# Side-chain replacements in a minibinder against a Bacillus DUF4085 protein

The surface this binder covers on the DUF4085 domain-containing protein from Bacillus spans an N-terminal helix, several strands and the neighboring loops. It mixes aromatic and aliphatic side chains with acidic ones.

Target sequence: MLEWTVDYEKRMNDLEQAYIENYNSIKERLAQNVVQLHEYSLHDSVVKSVERRSEDTLIITLDCSGTFSEFDKLQVTFTGVTKCSIPENFEGAWWLCHEIDLAEDGFELGVLFDCPFREVTICAADVLLEKM

Starting minibinder, 94 residues: PPEYKSPEEIQKAKEALEEVLEEEEDEEVREALEDLLEVMEEAIENGVDEEALLAAIRKLVRKETRASAKKGADPPNVPALRLRINMIYDLIVN

Computed backbone of the complex, before any changes:
Amino acid sequence: MLEWTVDYEKRMNDLEQAYIENYNSIKERLAQNVVQLHEYSLHDSVVKSVERRSEDTLIITLDCSGTFSEFDKLQVTFTGVTKCSIPENFEGAWWLCHEIDLAEDGFELGVLFDCPFREVTICAADVLLEKM
Amino acid sequence: PPEYKSPEEIQKAKEALEEVLEEEEDEEVREALEDLLEVMEEAIENGVDEEALLAAIRKLVRKETRASAKKGADPPNVPALRLRINMIYDLIVN
Repeated sequence: MLEWTVDYEKRMNDLEQAYIENYNSIKERLAQNVVQLHEYSLHDSVVKSVERRSEDTLIITLDCSGTFSEFDKLQVTFTGVTKCSIPENFEGAWWLCHEIDLAEDGFELGVLFDCPFREVTICAADVLLEKM
Repeated sequence: PPEYKSPEEIQKAKEALEEVLEEEEDEEVREALEDLLEVMEEAIENGVDEEALLAAIRKLVRKETRASAKKGADPPNVPALRLRINMIYDLIVN
């Protein structure tokens, strides 16, 4: 059908496999809630609010009603935050996908959003996930 | 400014995507693909509108990911999703 799709699919699979291998190599060193965050897809969740409660605590509330999740909202509270690149007025952004990696004092979360199209990085010690 | 493919090359890419559309079963993916095809037709006639093109591609990729999730697939990781967007973009842009 489309010869370029065969090469493309191989390249995508290689990238996906590389991430999986890295994640499996670090998974046992991650806090349990961080592992749970990895396991949630969150695709098409919409940012309803972002609250910087303090210099080291960040709360993101996601509307998950448009996703296949069993919950309508997810409140994601990051503790021990050392890096956050979320822009101001980020309500309405669509969560496309995310990745977890180790960081010096916890974990690094990378999220690709659309509306606006942007990669966001958050480094934190731990995370609390509250379904609503 | 980006160097775009010729109208003839864009027409060939459009025809290839029309074959993909014929096989696509997910209604939201079909709608997004039709929107992209309209943007490509406008590009052939009136030149490429970069913003409209990227918006149509992102919509298509978002709907493809959602359709795969309906079938139980995990979403692609960040680099893989960016690669998918770039691959479709490269059909129109050198």

All structures and outcomes here are computed predictions, and none has been tested in an experiment. Each candidate is made from the incumbent, the best design so far, and compared with it. Replacements always refer to the binder.

## R58I+L83Y

Modeling suggests that R58I+L83Y loosens binding relative to the starting design. Binder R58 lies against target D114 and F117, while binder L83 nestles among Y8, R11, M12 and L15 on the target helix. The candidate has no reliable bound structure, and neither replacement can be blamed alone.

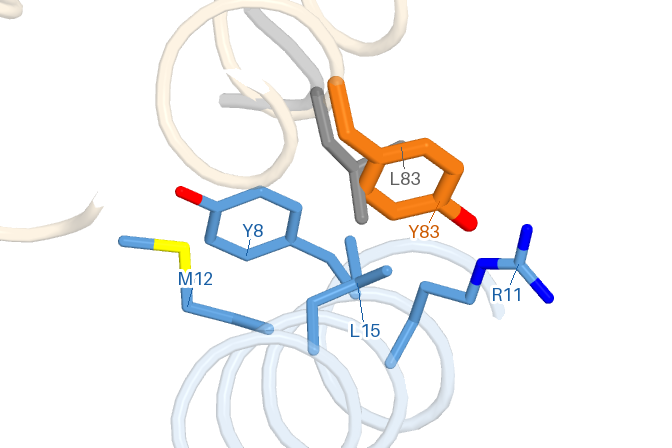
L83Y is shown near target Y8, R11, M12 and L15, with the old side chain gray, the new one orange and target residues blue. Each close-up shows one of several predicted models, with close polar atoms joined by dashes; the text goes by what most predictions agree on, which may be fewer bonds.

## L83E

L83E brings no predicted gain or loss, so leucine stays. Glutamate keeps the contacts with target Y8 and M12, gives up L15 and forms a salt bridge with R11. The new charge pair may offset the lost nonpolar packing.

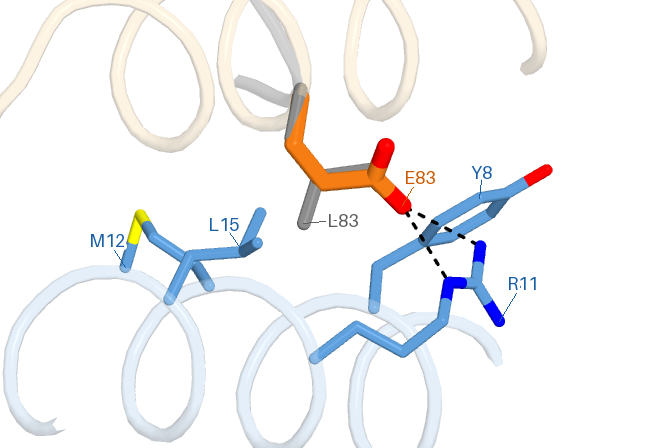
L83E is shown with target Y8, R11, M12 and L15.

## N77Y+R84M

For N77Y+R84M, predicted binding is weaker than the incumbent's. Binder loop residue N77 hydrogen-bonds to target E99 and the L15 backbone, and binder R84 to target Y8. Disrupting these bonds could explain the loss, but the replacements come together and the new complex is uncertain.

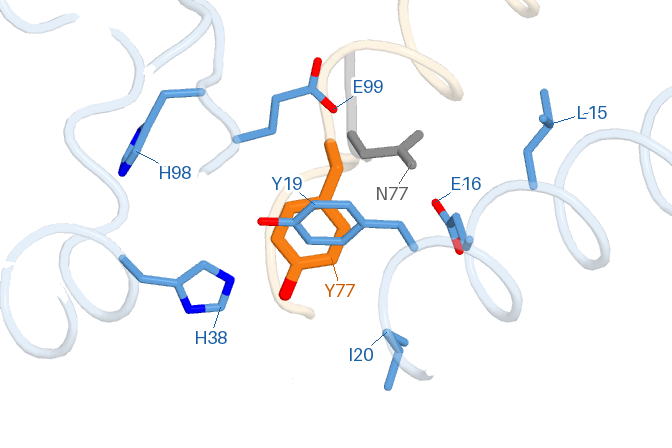
N77Y is shown among target residues including L15, E16, Y19 and E99.

## R62E+V78L

The modeled interface after R62E+V78L is plausibly less stable. Binder R62 pairs with target D114, which glutamate would probably repel. Binder V78 fits against target strand residues C97, H98, E99 and L112, where leucine may be too long. Without a dependable pose, either or both could be responsible.

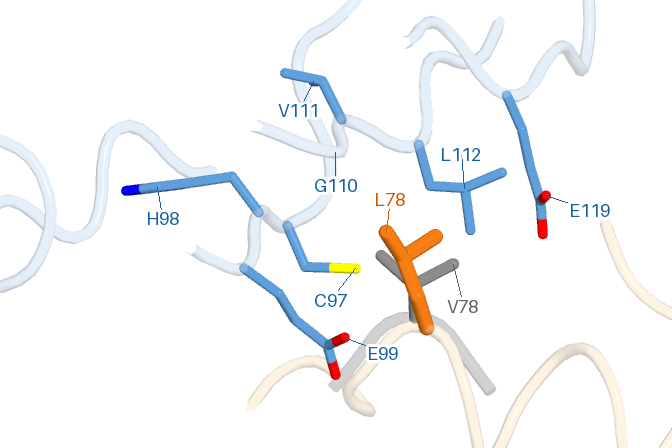
V78L is shown beside target C97, H98, E99 and L112.

## R82E

Set against the incumbent, R82E is predicted to bind less well. R82, on binder helix 4, forms a salt bridge with target E119. The candidate cannot be placed with confidence, but putting one carboxylate opposite another is a likely penalty.

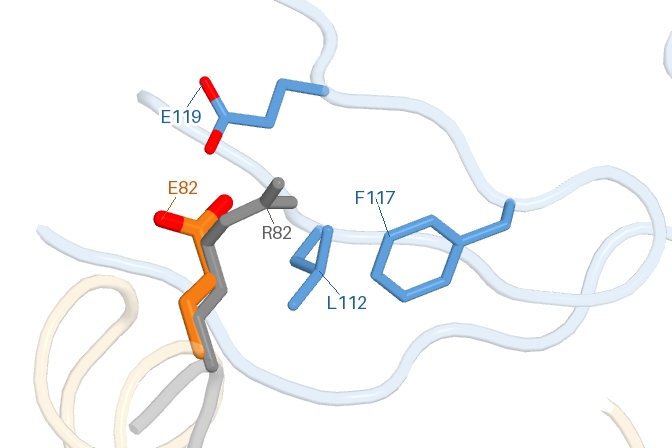
R82E is shown with target L112, F117 and E119.

## R66Q

The prediction for R66Q is looser binding. From binder helix 3, R66 pairs with target D44, hydrogen-bonds to the G66 backbone and rests on F68. The new contacts are unresolved, though a shorter, neutral glutamine seems unlikely to do all those jobs.

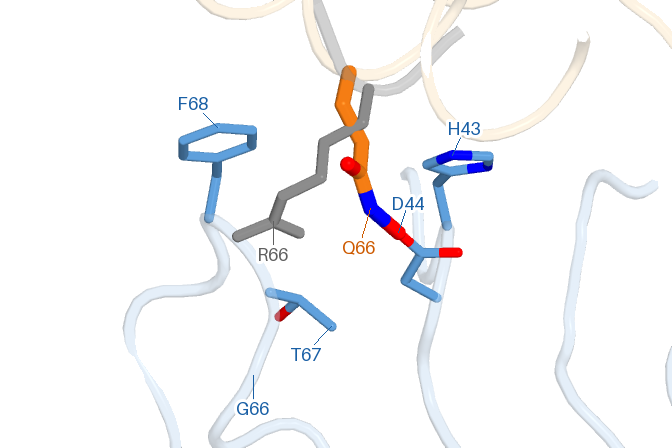
R66Q is shown near target D44, G66 and F68.

## V78Y

V78Y is one to drop, with worse binding expected. Valine sits against the target strands while its backbone hydrogen-bonds to target E99. No trustworthy arrangement emerges for tyrosine, whose ring may simply be too large for this spot.

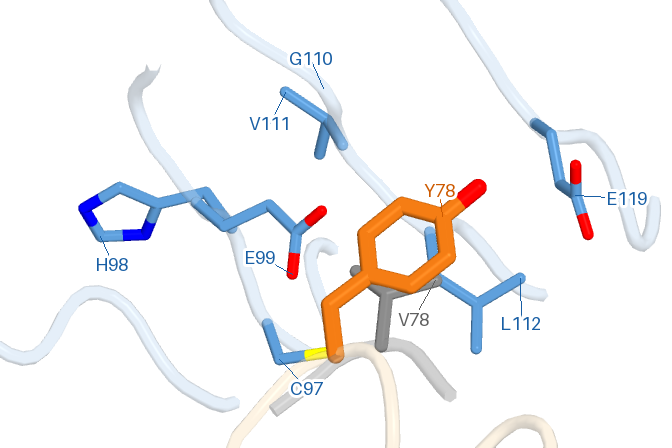
V78Y is shown with target C97, H98, E99 and L112.

## R62W

With R62W, computed binding is weaker than the incumbent's. Besides pairing with target D114, the arginine lies along W94 and L96 and makes a backbone hydrogen bond with H43. Tryptophan's placement is uncertain, but its rigid, neutral ring presumably cannot supply that mix of reach and charge.

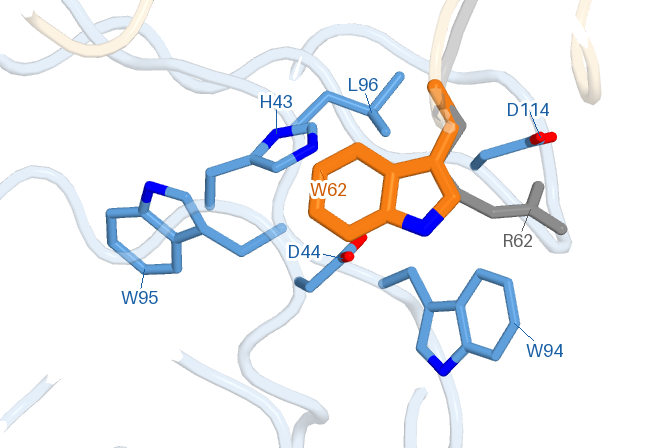
R62W is laid onto the earlier design's pose, near target H43, D44, W94, L96 and D114.

## P79R

The predicted interface after P79R is far more stable, and this candidate becomes the incumbent. Near the start of binder helix 4, arginine keeps proline's contact with target L15 and adds a backbone hydrogen bond to target E99. Proline has no amide hydrogen to donate, so the benefit may come from removing it more than from adding arginine.

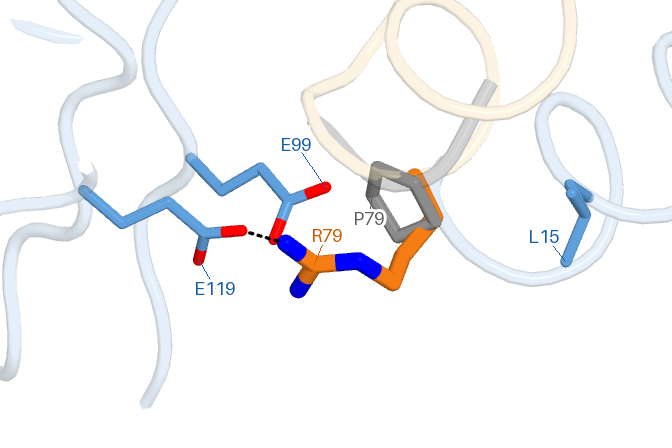
P79R is shown with target L15, E99 and E119.

## R82M

Compared with the new incumbent, R82M is about equal in predicted binding and is not kept. The salt bridge to target E119 disappears, and methionine only grazes L112 and E119. Losing the positive charge seems easier to tolerate than reversing it, although R82E is judged in a different background.

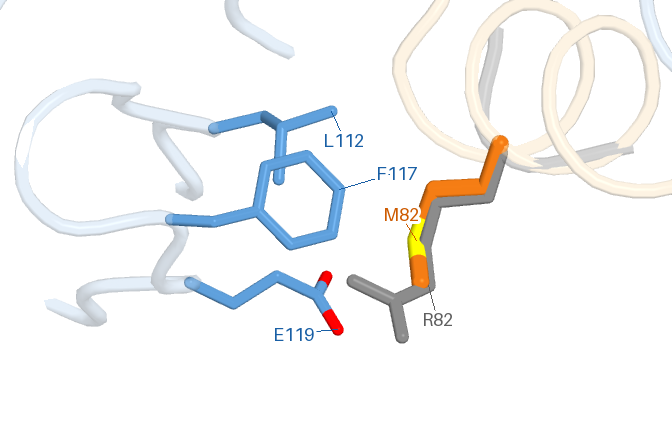
R82M is shown beside target L112, F117 and E119.

## A69L

The modeled complex suggests that A69L tightens binding, and it joins P79R in the incumbent. Alanine on binder helix 3 touches only target F68, whereas leucine also reaches H43. Covering more of these rings with a nonpolar side chain probably accounts for the gain.

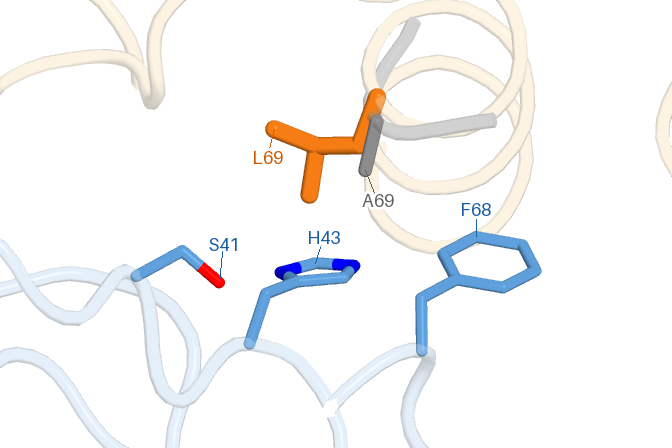
A69L is shown with target S41, H43 and F68.

## P76N

P76N is a drop, predicted to bind far worse. The binder's loop proline only brushes target E16 and C97, and asparagine is similarly distant from C97 and H98. Binder L81 even gains contact with target L96, so the contacts do not explain the loss. Proline may hold the loop in a useful shape.

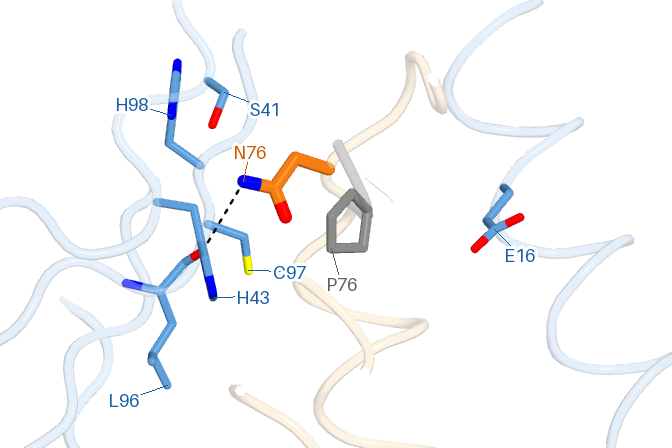
P76N is shown near target E16, C97 and H98.

## R58D

For R58D, predicted binding is far weaker than the incumbent's. Arginine forms a salt bridge with target D114 and leans on F117. Aspartate loses both and puts a negative charge near D114, making repulsion a likely contributor. The hydrogen bond from binder D90 to target Y8 also disappears.

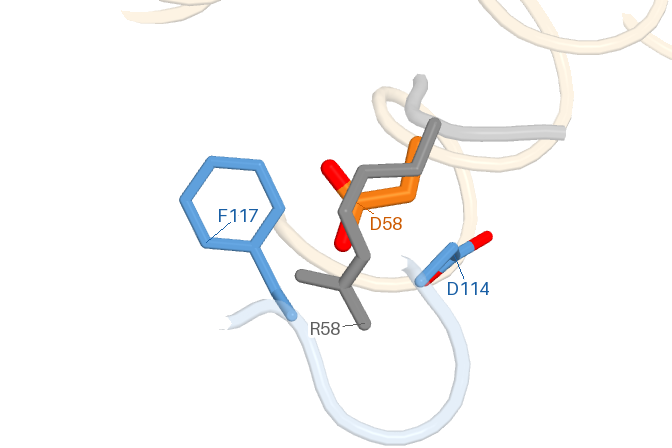
R58D is shown with target D114 and F117.

## E19V+M87F

The modeled interface after E19V+M87F is plausibly as stable as before, and neither replacement is kept. Binder position 19 has no consistent target contact either way. At 87, phenylalanine lies against target W4 and Y8 as methionine does. Nearby, binder R84 takes over from D90 in hydrogen-bonding to target Y8.

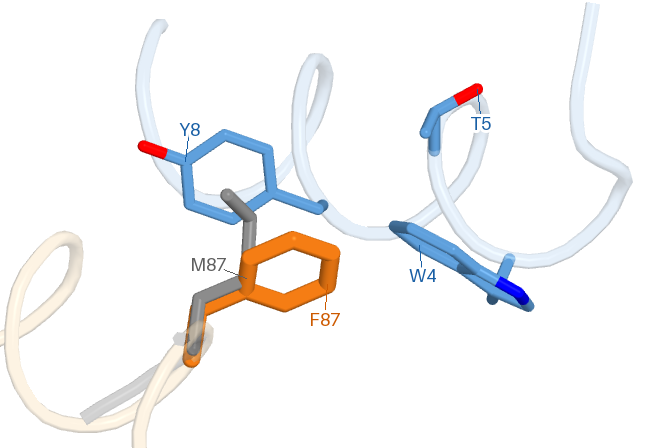
M87F is shown beside target W4, T5 and Y8.

## A80L+L81Y

Set against the incumbent, A80L+L81Y has superior predicted binding, and both replacements carry forward. Binder L80 settles onto target M12 and E16, which alanine scarcely reaches. Binder Y81 extends leucine's contact with target C97 to H43, L96 and L112.

Fuller packing against both the helix and the strands plausibly outweighs the contacts lost elsewhere, including the backbone hydrogen bond between binder R79 and target E99. Neither replacement can take the credit alone.

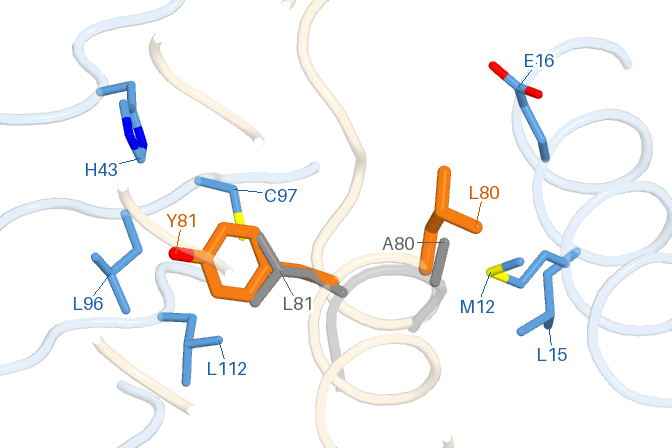
A80L+L81Y is shown with target M12, E16, H43, L96, C97 and L112.

## R79E

The model suggests that R79E leaves binding essentially unchanged, so arginine stays. In this incumbent, R79 forms a salt bridge with target E99. Glutamate instead rests on target L15, while binder N77 regains a hydrogen bond to E99. Tolerance of the opposite charge supports the idea that removing proline is what matters at 79.

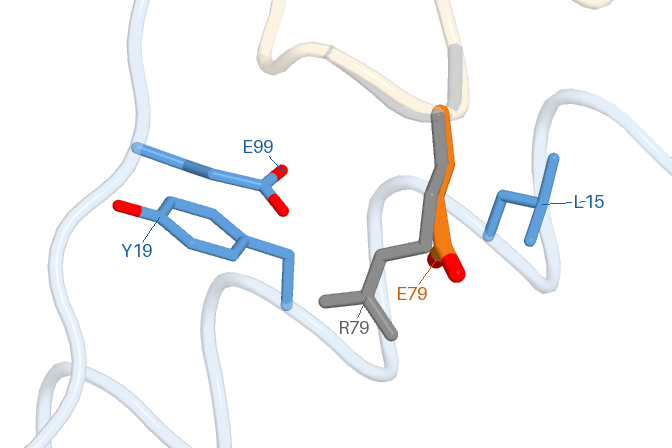
R79E is shown near target L15, Y19 and E99.

## A16V

A16V offers no expected gain or loss and is set aside. Alanine on binder helix 1 touches target M1, while valine makes no lasting contact. This meeting with the tip of the target chain appears to contribute little.

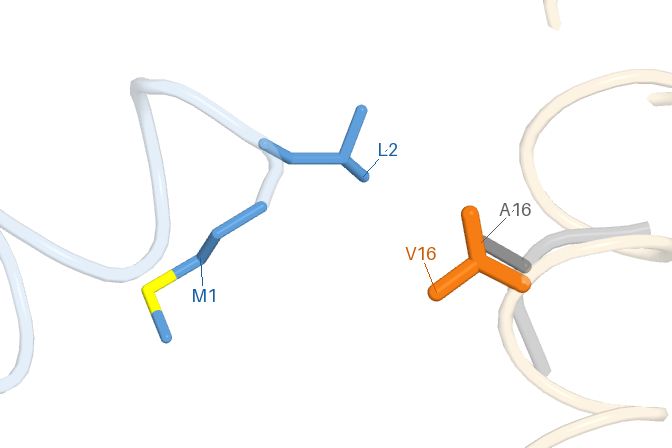
A16V is shown with target M1 and L2.

## M87E

With M87E, computed binding is on par with the incumbent's, and methionine stays. Both side chains contact target W4, Y8 and M12. Glutamate's methylene groups may provide enough packing while its charge stays exposed, and the restored backbone hydrogen bond between binder R79 and target E99 may also compensate.

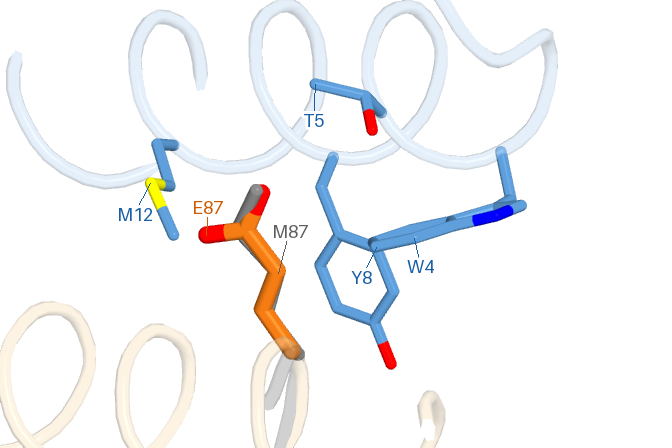
M87E is shown beside target W4, T5, Y8 and M12.

## What this target wants from a binder

The best design overall is A69L+P79R+A80L+L81Y. It has a confidently modeled interface and is predicted to bind far better than the start.

Final sequence: PPEYKSPEEIQKAKEALEEVLEEEEDEEVREALEDLLEVMEEAIENGVDEEALLAAIRKLVRKETRASLKKGADPPNVRLYRLRINMIYDLIVN

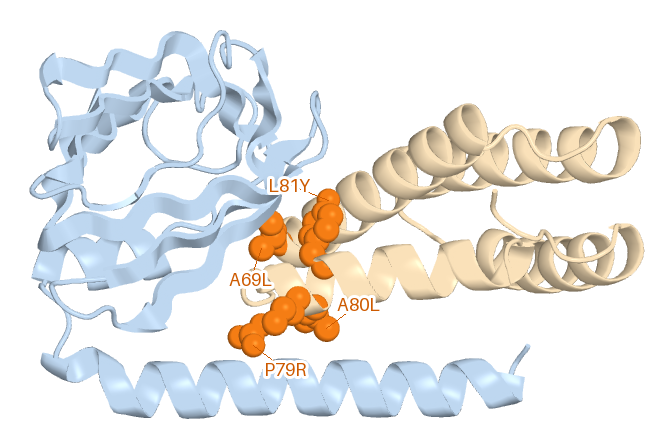
The final complex is shown with the target pale blue, the binder pale orange and the side chains of A69L+P79R+A80L+L81Y as orange spheres.

Binder helices 3 and 4 carry most of the interface. The predictions favor arginines at binder positions 58, 62 and 66, facing target D114 and D44, and a compact valine at 78 against the strands. They also favor leucine at 69 over target H43 and F68, and the binder pair L80 and Y81 across the target's helix and strands. Proline is preferred at loop position 76, whereas 79 seems to do better without it and accepts either charge.

Binder positions 16, 19 and 87 tolerate the replacements tried, as do 82 with methionine and 83 with glutamate. The predictions argue against aspartate at 58, glutamate at 82, bulky aromatics at 62 or 78, glutamine at 66 and asparagine at 76.